# Minibinder edits against a DUF2505 domain-containing protein

The target was a DUF2505 domain-containing protein from Gammaproteobacteria.

Target sequence: MKIKVLHQYAQAVETVFGLFHDPAFMKAKYAGIGARNIEVLECAGSEGRYTVKVKREVPADVPSLLKKFLSPWNTLVQSETWEGKAGGPYRCKLSIEIAAVPVSIGGIMELRSEGAGCVNDVQLEIKCGIPLIGGKLADFVGGDAGKATQAEYEFIRAHLAGA

Starting binder sequence: GEDEDLSEEELEEAIMELLLRVFEQMREKYKDSPEAVESLKVIYEILHDHLENGDVSEFKALSHTERRAVLEQSFADLLPFAMAARRARQ

This is the structural model for those sequences.
């Protein structure tokens, strides 16, 4: 399953990139969209290269049969490698590992200037190699990932608007 | 191949019988691990539901030998995750 979205912001690319690499904001954001036990394991970098690694628990709204197999709370570890110089574009490779779930999420982001603001171009791919049911599992995880991606965007926009 | 003369209902019955036989084989293999046996039961329920209600047209087009291999691989691939998920609930 694939997710492709453009997230537009009124603020300059450097403002938004700064939020993406602020550990306090990361914690507030993930808490604000329903995650718990949020740990920023890595958030480092300097001119040109940046890494983020965040562990968190997220709720899942699972069909009753899958509840016997899937937890109502799932541990996610998200790893991001960003490259770019001041003024952008900033390009990211990301992966999300889900504990005890045979689904992988990988993707790319490009945060670039657009007029006086910026846009984050997000592309995710959700894969499951399990025979027979792998597509169903990937589609289910992808539905939750799509909702989380939208909730994340709305949180960031509201934060920027109220600053 | 082997199921060339089967009606759609006969094919579906043969597939469900095959699922049960693979499940019994896996249960016997892991009989000394109650955690594994309970996880195999959950996997059986998920696969049974998918074979009943899911889009399985590609699976039905396989030979009998290929269907068995797919089911065996499904149990094998899902078992570690089902056991890990069970431990996480405790």
């Amino acid at each position: 399953m694939k997710i492709k979205v453009l997230h537009q912001y009124a603020q300059a690319v450097e403002t938004v990139f700064g939020l993406f690499h602020d550990p306090a904001f990361m914690k507030a954001k993930y808490a604000g969209i329903g995650a718990r036990n949020i740990e920023v394991l890595e958030c480092a970098g300097s001119e040109g290269r940046y890494t983020v690694k965040v562990k968190r628990e997220v709720p899942a709204d699972v069909p009753s049969l899958l509840k016997k197999f899937l937890s109502p709370w799932n541990t996610l570890v998200q790893s991001e490698t960003w490259e770019g110089k001041a003024g952008g574009p900033y390009r990211c490779k990301l992966s999300i590992e889900i504990a005890a779930v045979p689904v992988s999420i990988g993707g790319i982001m490009e945060l670039r200037s657009e007029g006086a603001g910026c846009v984050n171009d997000v592309q995710l791919e959700i894969k499951c190699g399990i025979p027979l049911i792998g597509g169903k599992l990937a589609d289910f995880v992808g539905g939750d990932a799509g909702k989380a991606t939208q909730a994340e965007y709305e949180f960031i926009r509201a934060h920027l608007a109220g600053a | 191949g082997e199921d060339e003369d089967l009606s759609e209902e006969e094919l579906e019955e043969a597939i469900m019988e095959l699922l049960l036989r693979v499940f019994e084989q896996m249960r016997e293999k892991y009989k000394d691990s109650p955690e594994a046996v309970e996880s195999l039961k959950v996997i059986y329920e998920i696969l049974h539901d998918h074979l009943e209600n899911g889009d399985v047209s590609e699976f039905k087009a396989l030979s009998h030998t290929e269907r068995r291999a797919v089911l065996e691989q499904s149990f094998a691939d899902l078992l570690p995750f089902a056991m890990a998920a069970r431990r996480a609930r405790q």

All structures, and every gain or loss in binding, were computed predictions that no experiment checked.

## Contacts with the target's Lys68, Phe69 and Ala100

The first candidate carried Val42Asp and Phe59Leu. In the starting binder, its parent, Val42 lay against the target's Lys68 and Phe59 against the target's Leu132. Predicted binding was essentially unchanged, and the parent stayed. Asp42 formed a salt bridge with Lys68 and Leu59 still reached Leu132, but the added charge pair brought no evident net benefit.

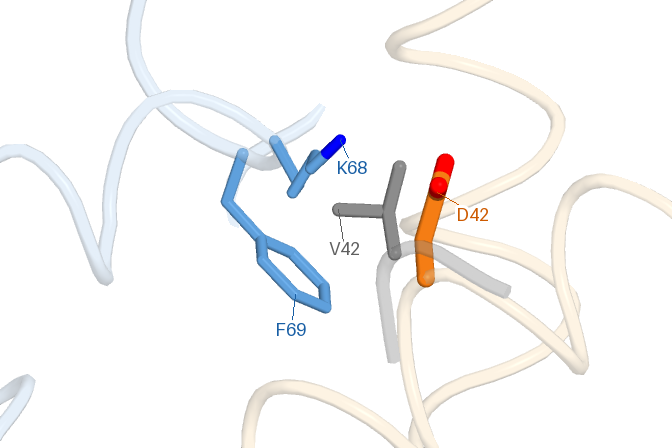
Val42Asp beside the target's Lys68 and Phe69, with the old side chain in gray, the new one in orange and target residues in blue. The close-ups each come from a single predicted structure, whose polar contacts are dashed; the text goes by what most predictions agree on, which may be fewer bonds.

Gln73Leu and Phe81Asn came next. The binder's Gln73 had touched the target's Pro131, while Phe81 had rested on the target's Phe69, Ala100, Val101 and Pro102. This candidate was predicted to bind far worse and could not be placed reliably on the target. Taking an aromatic ring out of such a nonpolar patch was the likelier cause, though neither edit was tested alone.

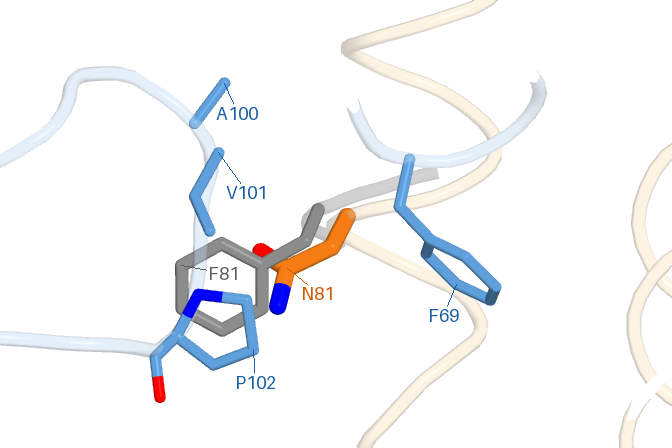
Phe81Asn with the target's Phe69, Ala100, Val101 and Pro102.

Another candidate combined Asn53Glu, Phe81Tyr and Ala85Gln. Binder residue Asn53 had no stable target contact, Phe81 covered the nonpolar patch, and Ala85 only grazed the target's Phe69 and Ala100. The edits were predicted to boost binding, and this became the parent. Tyr81 kept all four of the ring's partners, and Glu53 stayed off the target. Gln85 leaned on Phe69 and Ala100 and hydrogen-bonded to the target's Ser71 side chain and the backbones of Ser71 and Ala100. A longer side chain reaching these polar groups plausibly helped, although credit belonged to the trio.

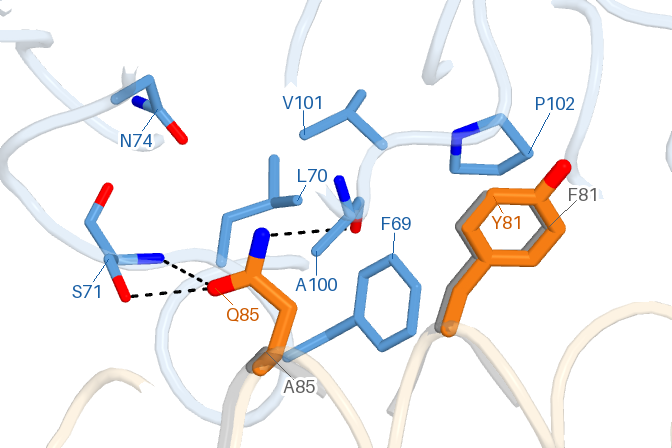
Phe81Tyr and Ala85Gln among the target's Phe69, Ser71, Ala100, Val101 and Pro102.

Ala82Phe and Arg89Trp put aromatic rings on the binder's fourth helix, where Ala82 had touched the target's Phe69 and Arg89 had hydrogen-bonded to the backbones of the target's Lys68 and Leu70. They were predicted to diminish binding sharply, with no dependable model of the complex. Phenylalanine may have crowded Phe69, and tryptophan lacks arginine's flexible reach and multiple hydrogen-bond donors.

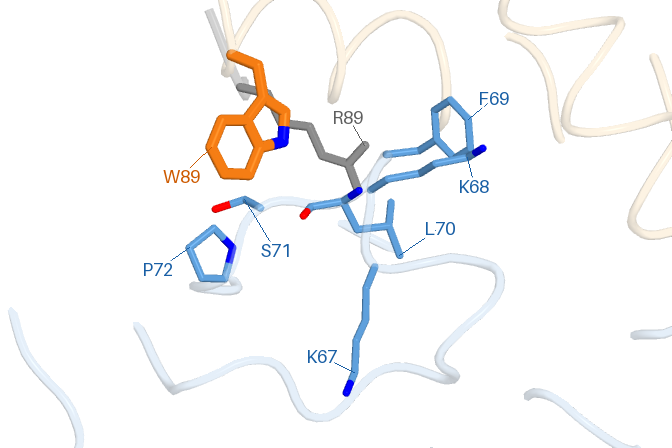
Arg89Trp near the target's Lys67, Lys68, Leu70 and Ser71.

Glu45Tyr and Gln85Asn altered two polar binder residues: Glu45 had formed a salt bridge with the target's Lys68, and Gln85 had bonded to its Ser71 and Ala100. The pair was predicted to bind much worse. Tyr45 found no lasting partner, while Asn85, one carbon shorter than glutamine, touched only the target's Phe69 and bonded to its backbone. Either loss of polar contacts could have been responsible.

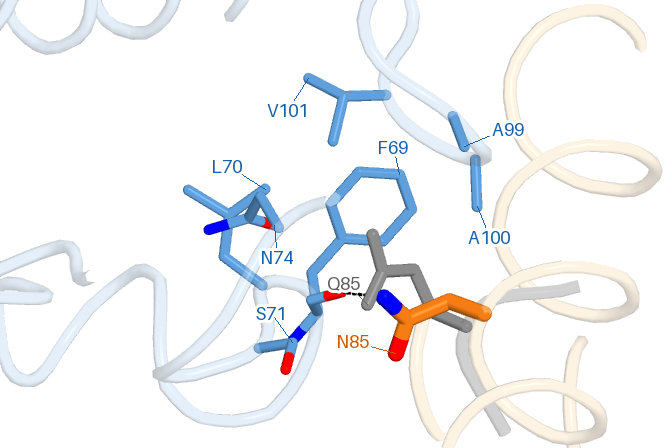
Gln85Asn beside the target's Phe69, Ser71 and Ala100.

## The target's 130–133 stretch and neighboring contacts

Val42Ser, Leu78Ile and Arg89Ile were tried together. The binder's Val42 had touched the target's Lys68, Leu78 had lain against its Phe69, Ile130 and Ile133, and Arg89 had bonded to its backbone. The candidate was predicted to bind far worse, and its placement was uncertain. Isoleucine branches closer to the backbone than leucine and may have fitted position 78 poorly; at 89, its side chain could offer no hydrogen bonds.

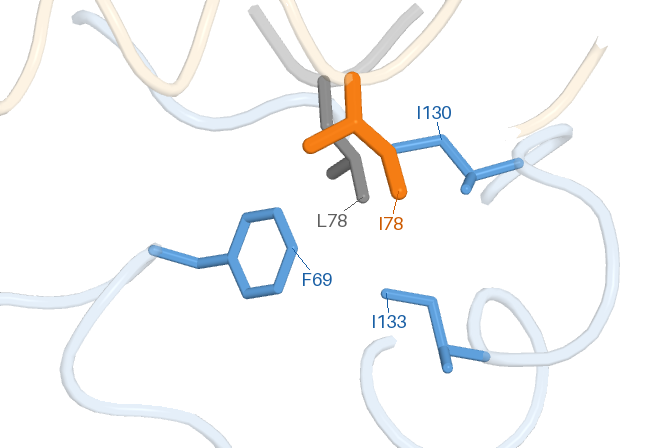
Leu78Ile with the target's Phe69, Ile130 and Ile133.

Gly54Asp changed a binder loop residue with no regular target contact, and Ser74Phe changed one that, in this parent, only brushed the target's Pro131 and Leu132. Together they were predicted to diminish binding severely, leaving no trustworthy bound arrangement. There may have been too little room for a ring at 74, or the loop may have needed glycine's flexibility.

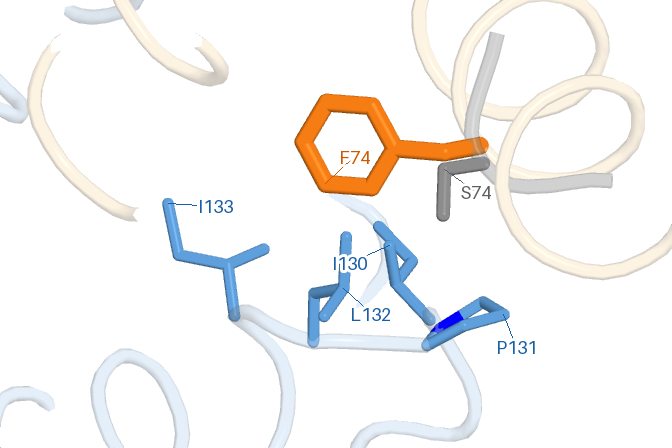
Ser74Phe next to the target's Ile130, Pro131, Leu132 and Ile133.

The next candidate carried Ile46Val, Tyr81Glu and Gln85Phe. Binder residue Ile46 had touched the target's Phe69 and Ile133, Tyr81 had covered the nonpolar patch, and Gln85 had bonded to the target's Ser71 and Ala100. It was predicted to bind much worse and did not settle convincingly on the target. Shrinking residue 46, placing a charge on a nonpolar surface and removing glutamine's hydrogen bonds could each have contributed.

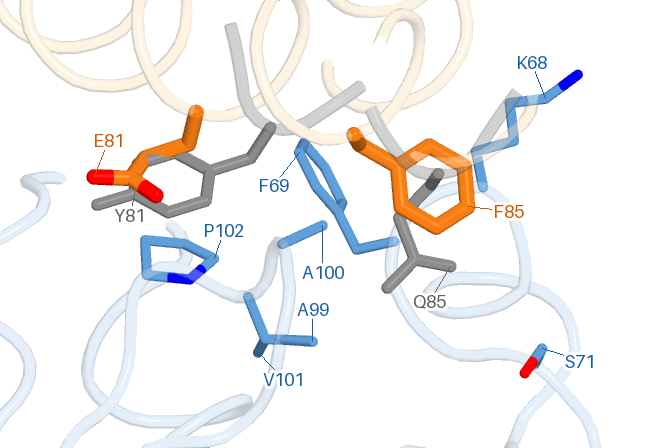
Gln85Phe and Tyr81Glu near the target's Phe69, Ser71, Ala100, Val101 and Pro102.

Ile46Met and His50Leu both fell on the binder's second helix. Ile46 had met the target's Phe69 and Ile133, while His50 had touched its Leu132 and Ile133 and hydrogen-bonded to the Leu132 backbone. This candidate was predicted to bind better and replaced the parent. Met46 kept the same partners. Leu50 gave up the hydrogen bond but added the target's Leu65 and Lys136 to its contacts. Broader nonpolar coverage probably outweighed the lost bond, though methionine's share could not be separated.

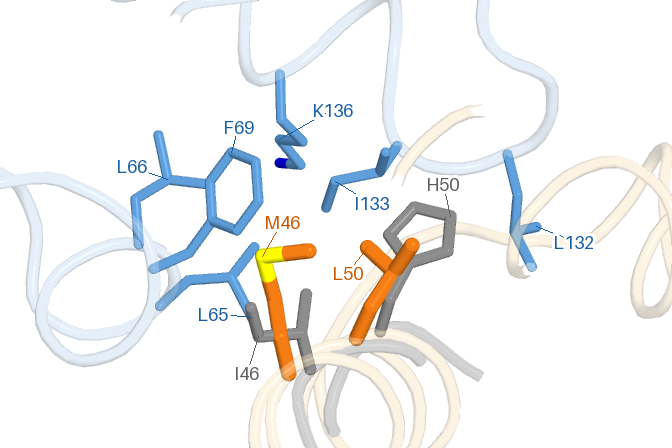
His50Leu and Ile46Met with the target's Leu65, Phe69, Leu132, Ile133 and Lys136.

Leu50Phe, Leu78His and Arg89Phe followed. The binder's Leu50 had spanned the target's Leu65, Leu132, Ile133 and Lys136; Leu78 had met its Phe69, Ile130 and Ile133; and Arg89 now bonded to its Ser71. The three were predicted to diminish binding greatly, and no reliable complex emerged. Rigid rings may have fitted badly where flexible side chains had been, with histidine also bringing polarity into an oily cluster.

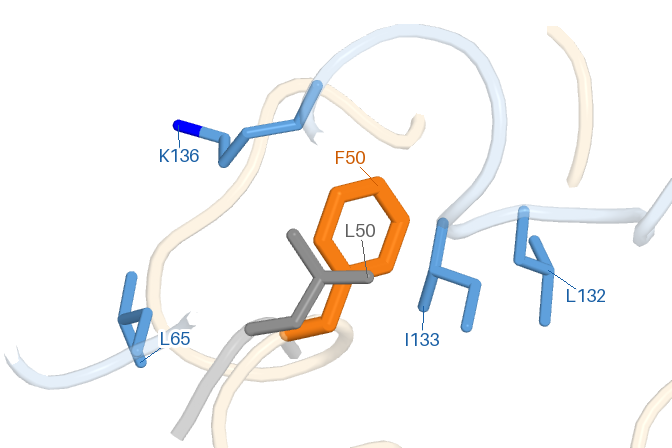
Leu50Phe beside the target's Leu65, Leu132, Ile133 and Lys136.

## Polar side chains around the nonpolar center

Glu45Arg reversed the charge of the binder residue paired with the target's Lys68, and Glu53Ala trimmed one with no persistent target contact. The result was predicted to bind far worse. Neither new residue engaged the target, and the binder's Tyr81 lost touch with the target's Phe69. Replacing a salt bridge with two like charges was the most direct explanation, although an indirect role for Glu53 remained possible.

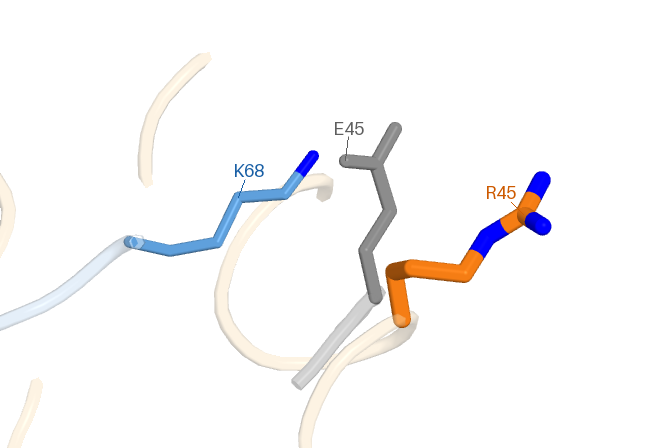
Glu45Arg and the target's Lys68.

Leu51Phe, Asp77Glu and Leu78Val changed binder residues that had touched, respectively, the target's Leu132, its Ile130, and its Phe69, Ile130 and Ile133. They were predicted to diminish binding substantially. Phe51 still met Leu132, but Glu77 only skimmed target residues 129–131, and both Val78 and the binder's Leu50 lost Ile133. The shorter valine may have left the nonpolar center underfilled.

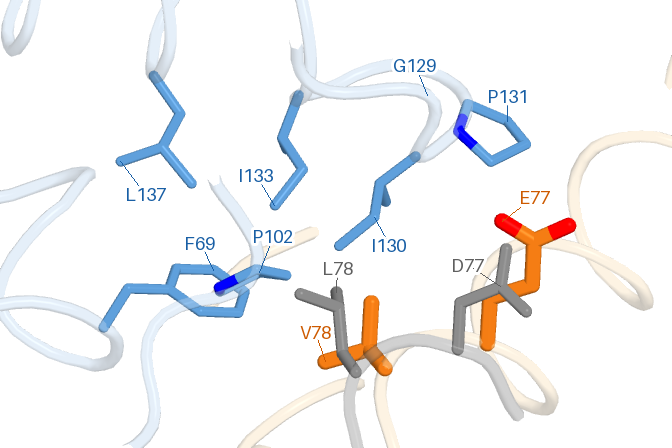
Leu78Val and Asp77Glu near the target's Phe69, Ile130, Pro131 and Ile133.

Asp77Gln was paired with Ala88Leu. The binder's Asp77 had lain against the target's Ile130, and Ala88 had no consistent target contact. These edits were predicted to boost binding and were carried forward in a new parent. Gln77 still touched Ile130, and Leu88 lightly met the target's Ala99 and Ala100. Binder residues Glu45 and Arg89 also gained contacts with the target's Lys68. Removing a charge beside a nonpolar residue may have helped, but the modest contact changes did not clearly explain the gain.

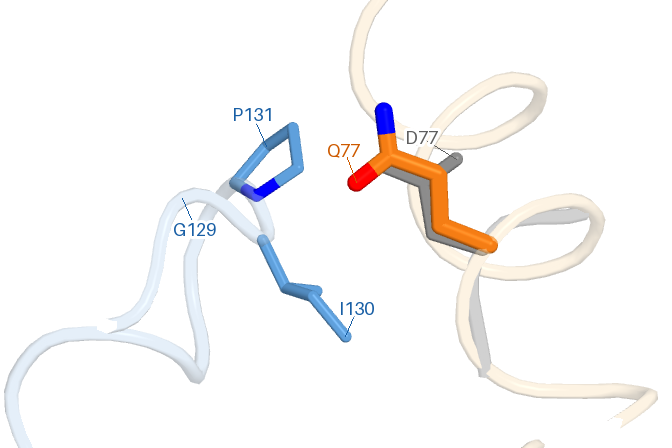
Asp77Gln beside the target's Gly129, Ile130 and Pro131.

## The end of the binder's fourth helix and its neighbors

Val42Ala, Ala84Gly and Arg89Lys each made a binder residue smaller. Val42 had touched the target's Lys68 and Phe69, Ala84 its Ala100, and Arg89 had bonded to its Ser71 and the Lys68 and Leu70 backbones. The candidate was predicted to bind worse. Ala42 and Gly84 kept only faint contacts, and Lys89 touched Ser71 without hydrogen bonding. Positive charge alone apparently did not reproduce arginine's bonds, though the other two edits may also have cost something.

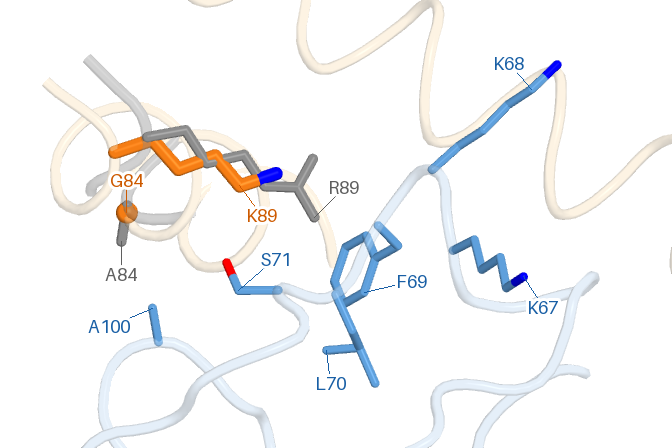
Arg89Lys and Ala84Gly with the target's Lys68, Leu70, Ser71 and Ala100.

Ala82Tyr and Leu88Phe enlarged a binder residue that had rested on the target's Phe69 and another that had grazed its Ala99 and Ala100. This design was predicted to bind much worse. Phe88 reached the target's Thr75 and Ala99, but Tyr82 lost Phe69 and scarcely met the target's Lys68. The binder's Ser74 also lost a hydrogen bond to the target's Pro131 backbone. As with phenylalanine earlier, a ring at 82 was probably too large.

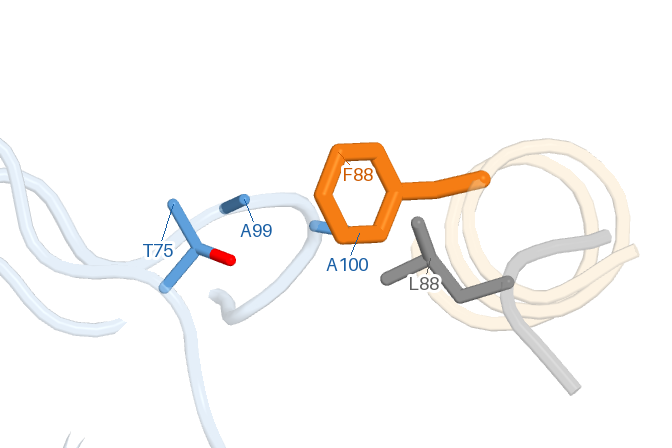
Leu88Phe near the target's Thr75, Ala99 and Ala100.

Ala84Arg, Gln85Met and Leu88Arg were made together. The binder's Ala84 had touched the target's Ala100, Gln85 had bonded to Ser71 and Ala100 there, and Leu88 had brushed its Ala99 and Ala100. The combination was predicted to diminish binding heavily. Arg84 kept Ala100 and Arg88 made only glancing contacts. Met85 lay against target residues 69–71 but made none of glutamine's hydrogen bonds, suggesting that length was not enough at 85. The two added charges may also have hurt.

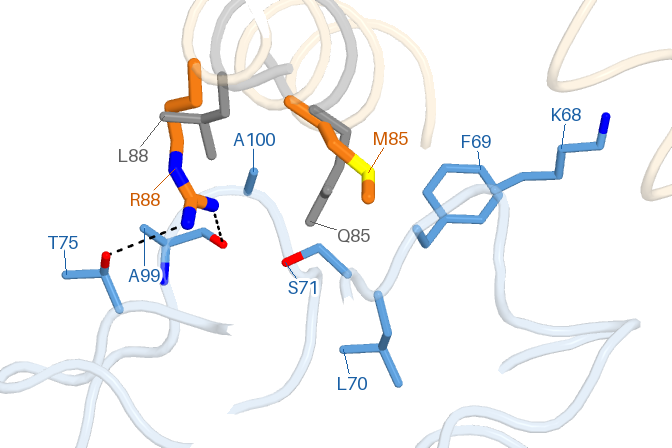
Gln85Met and Leu88Arg with the target's Phe69, Leu70, Ser71, Thr75, Ala99 and Ala100.

## The target's Pro131, Lys68 and nonpolar patch

Gln73Met and Ser74Phe replaced the binder residues that had, respectively, touched the target's Pro131 and hydrogen-bonded to its backbone. The candidate was predicted to bind far worse, with no credible placement on the target. Ser74Phe had now appeared in two such candidates with different companion edits, strengthening the inference that a bulky ring did not fit here.

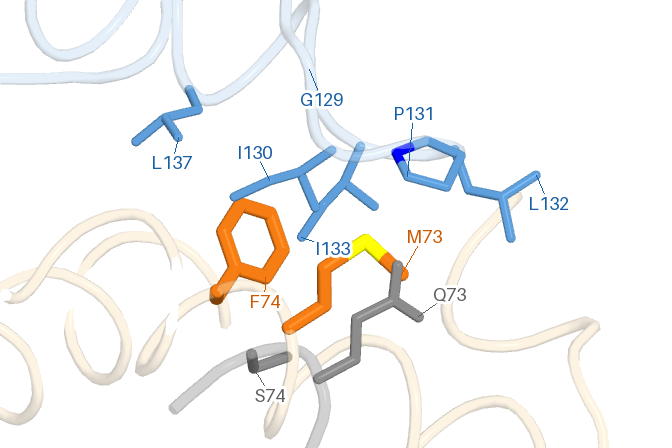
Ser74Phe and Gln73Met beside the target's Ile130, Pro131 and Leu132.

Glu45Ser and Tyr81Asn shortened the binder's salt-bridge partner for the target's Lys68 and its cover for the target's Phe69, Ala100, Val101 and Pro102. They were predicted to diminish binding steeply. Ser45 managed a hydrogen bond to Lys68, while Asn81 retained only Ala100 and Pro102. The lost charge pair and reduced nonpolar coverage were both plausible causes, consistent with the earlier candidates at these positions.

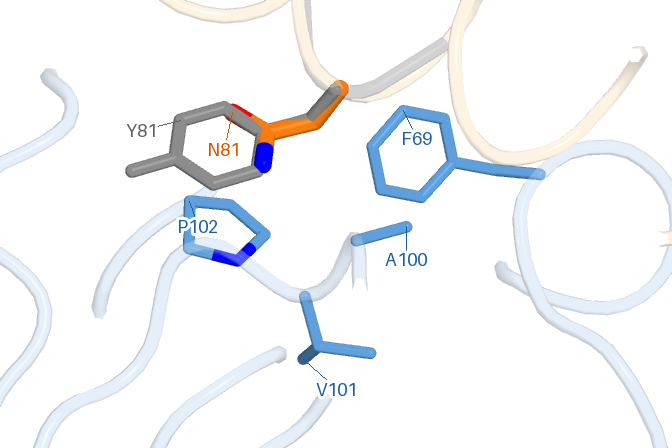
Tyr81Asn with the target's Phe69, Ala100, Val101 and Pro102.

## What the predictions favored

The best design carried Ile46Met, His50Leu, Asn53Glu, Asp77Gln, Phe81Tyr, Ala85Gln and Ala88Leu. It was predicted to bind far better than the starting binder, and its interface was modelled with confidence.

Its sequence was: GEDEDLSEEELEEAIMELLLRVFEQMREKYKDSPEAVESLKVIYEMLHDLLEEGDVSEFKALSHTERRAVLEQSFAQLLPYAMAQRRLRQ

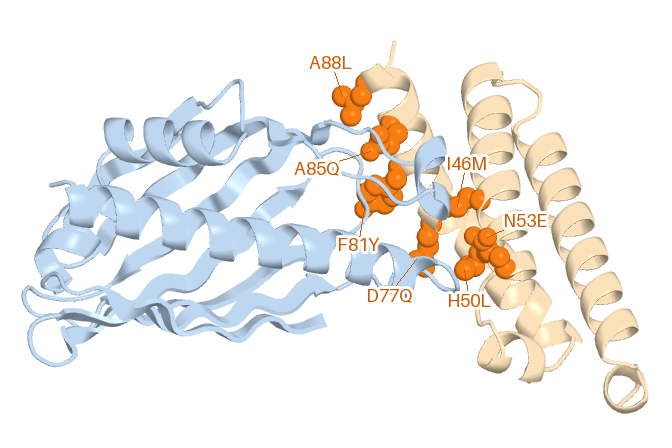
The whole final complex, with the target in pale blue, the binder in pale orange and side chains that differ from the start as orange spheres.

The predictions favored nonpolar cover for the target's Leu65, Phe69, Ile130, Leu132 and Ile133, supplied chiefly by binder residues Met46, Leu50 and Leu78, with Val42, Leu51 and Phe59 alongside. Binder position 81 suited an aromatic ring spanning the target's Phe69 and residues 100–102. Small side chains suited binder positions 74 and 82, and neutral glutamine at 77 accompanied a predicted gain beside the target's Ile130.

Around that center, the models favored three polar anchors on the binder: Glu45 for the charge of the target's Lys68, Gln85 for its Ser71 and the Ala100 backbone, and Arg89 for its Ser71 and the Lys68 and Leu70 backbones.

Because every candidate combined edits, each single-position preference remained an inference. With that caveat, the predictions argued against rings at binder positions 74 and 82, valine, isoleucine or histidine at 78, a short polar or acidic residue at 81, and any edit that removed the salt bridge at 45 or the hydrogen bonds at 85 and 89.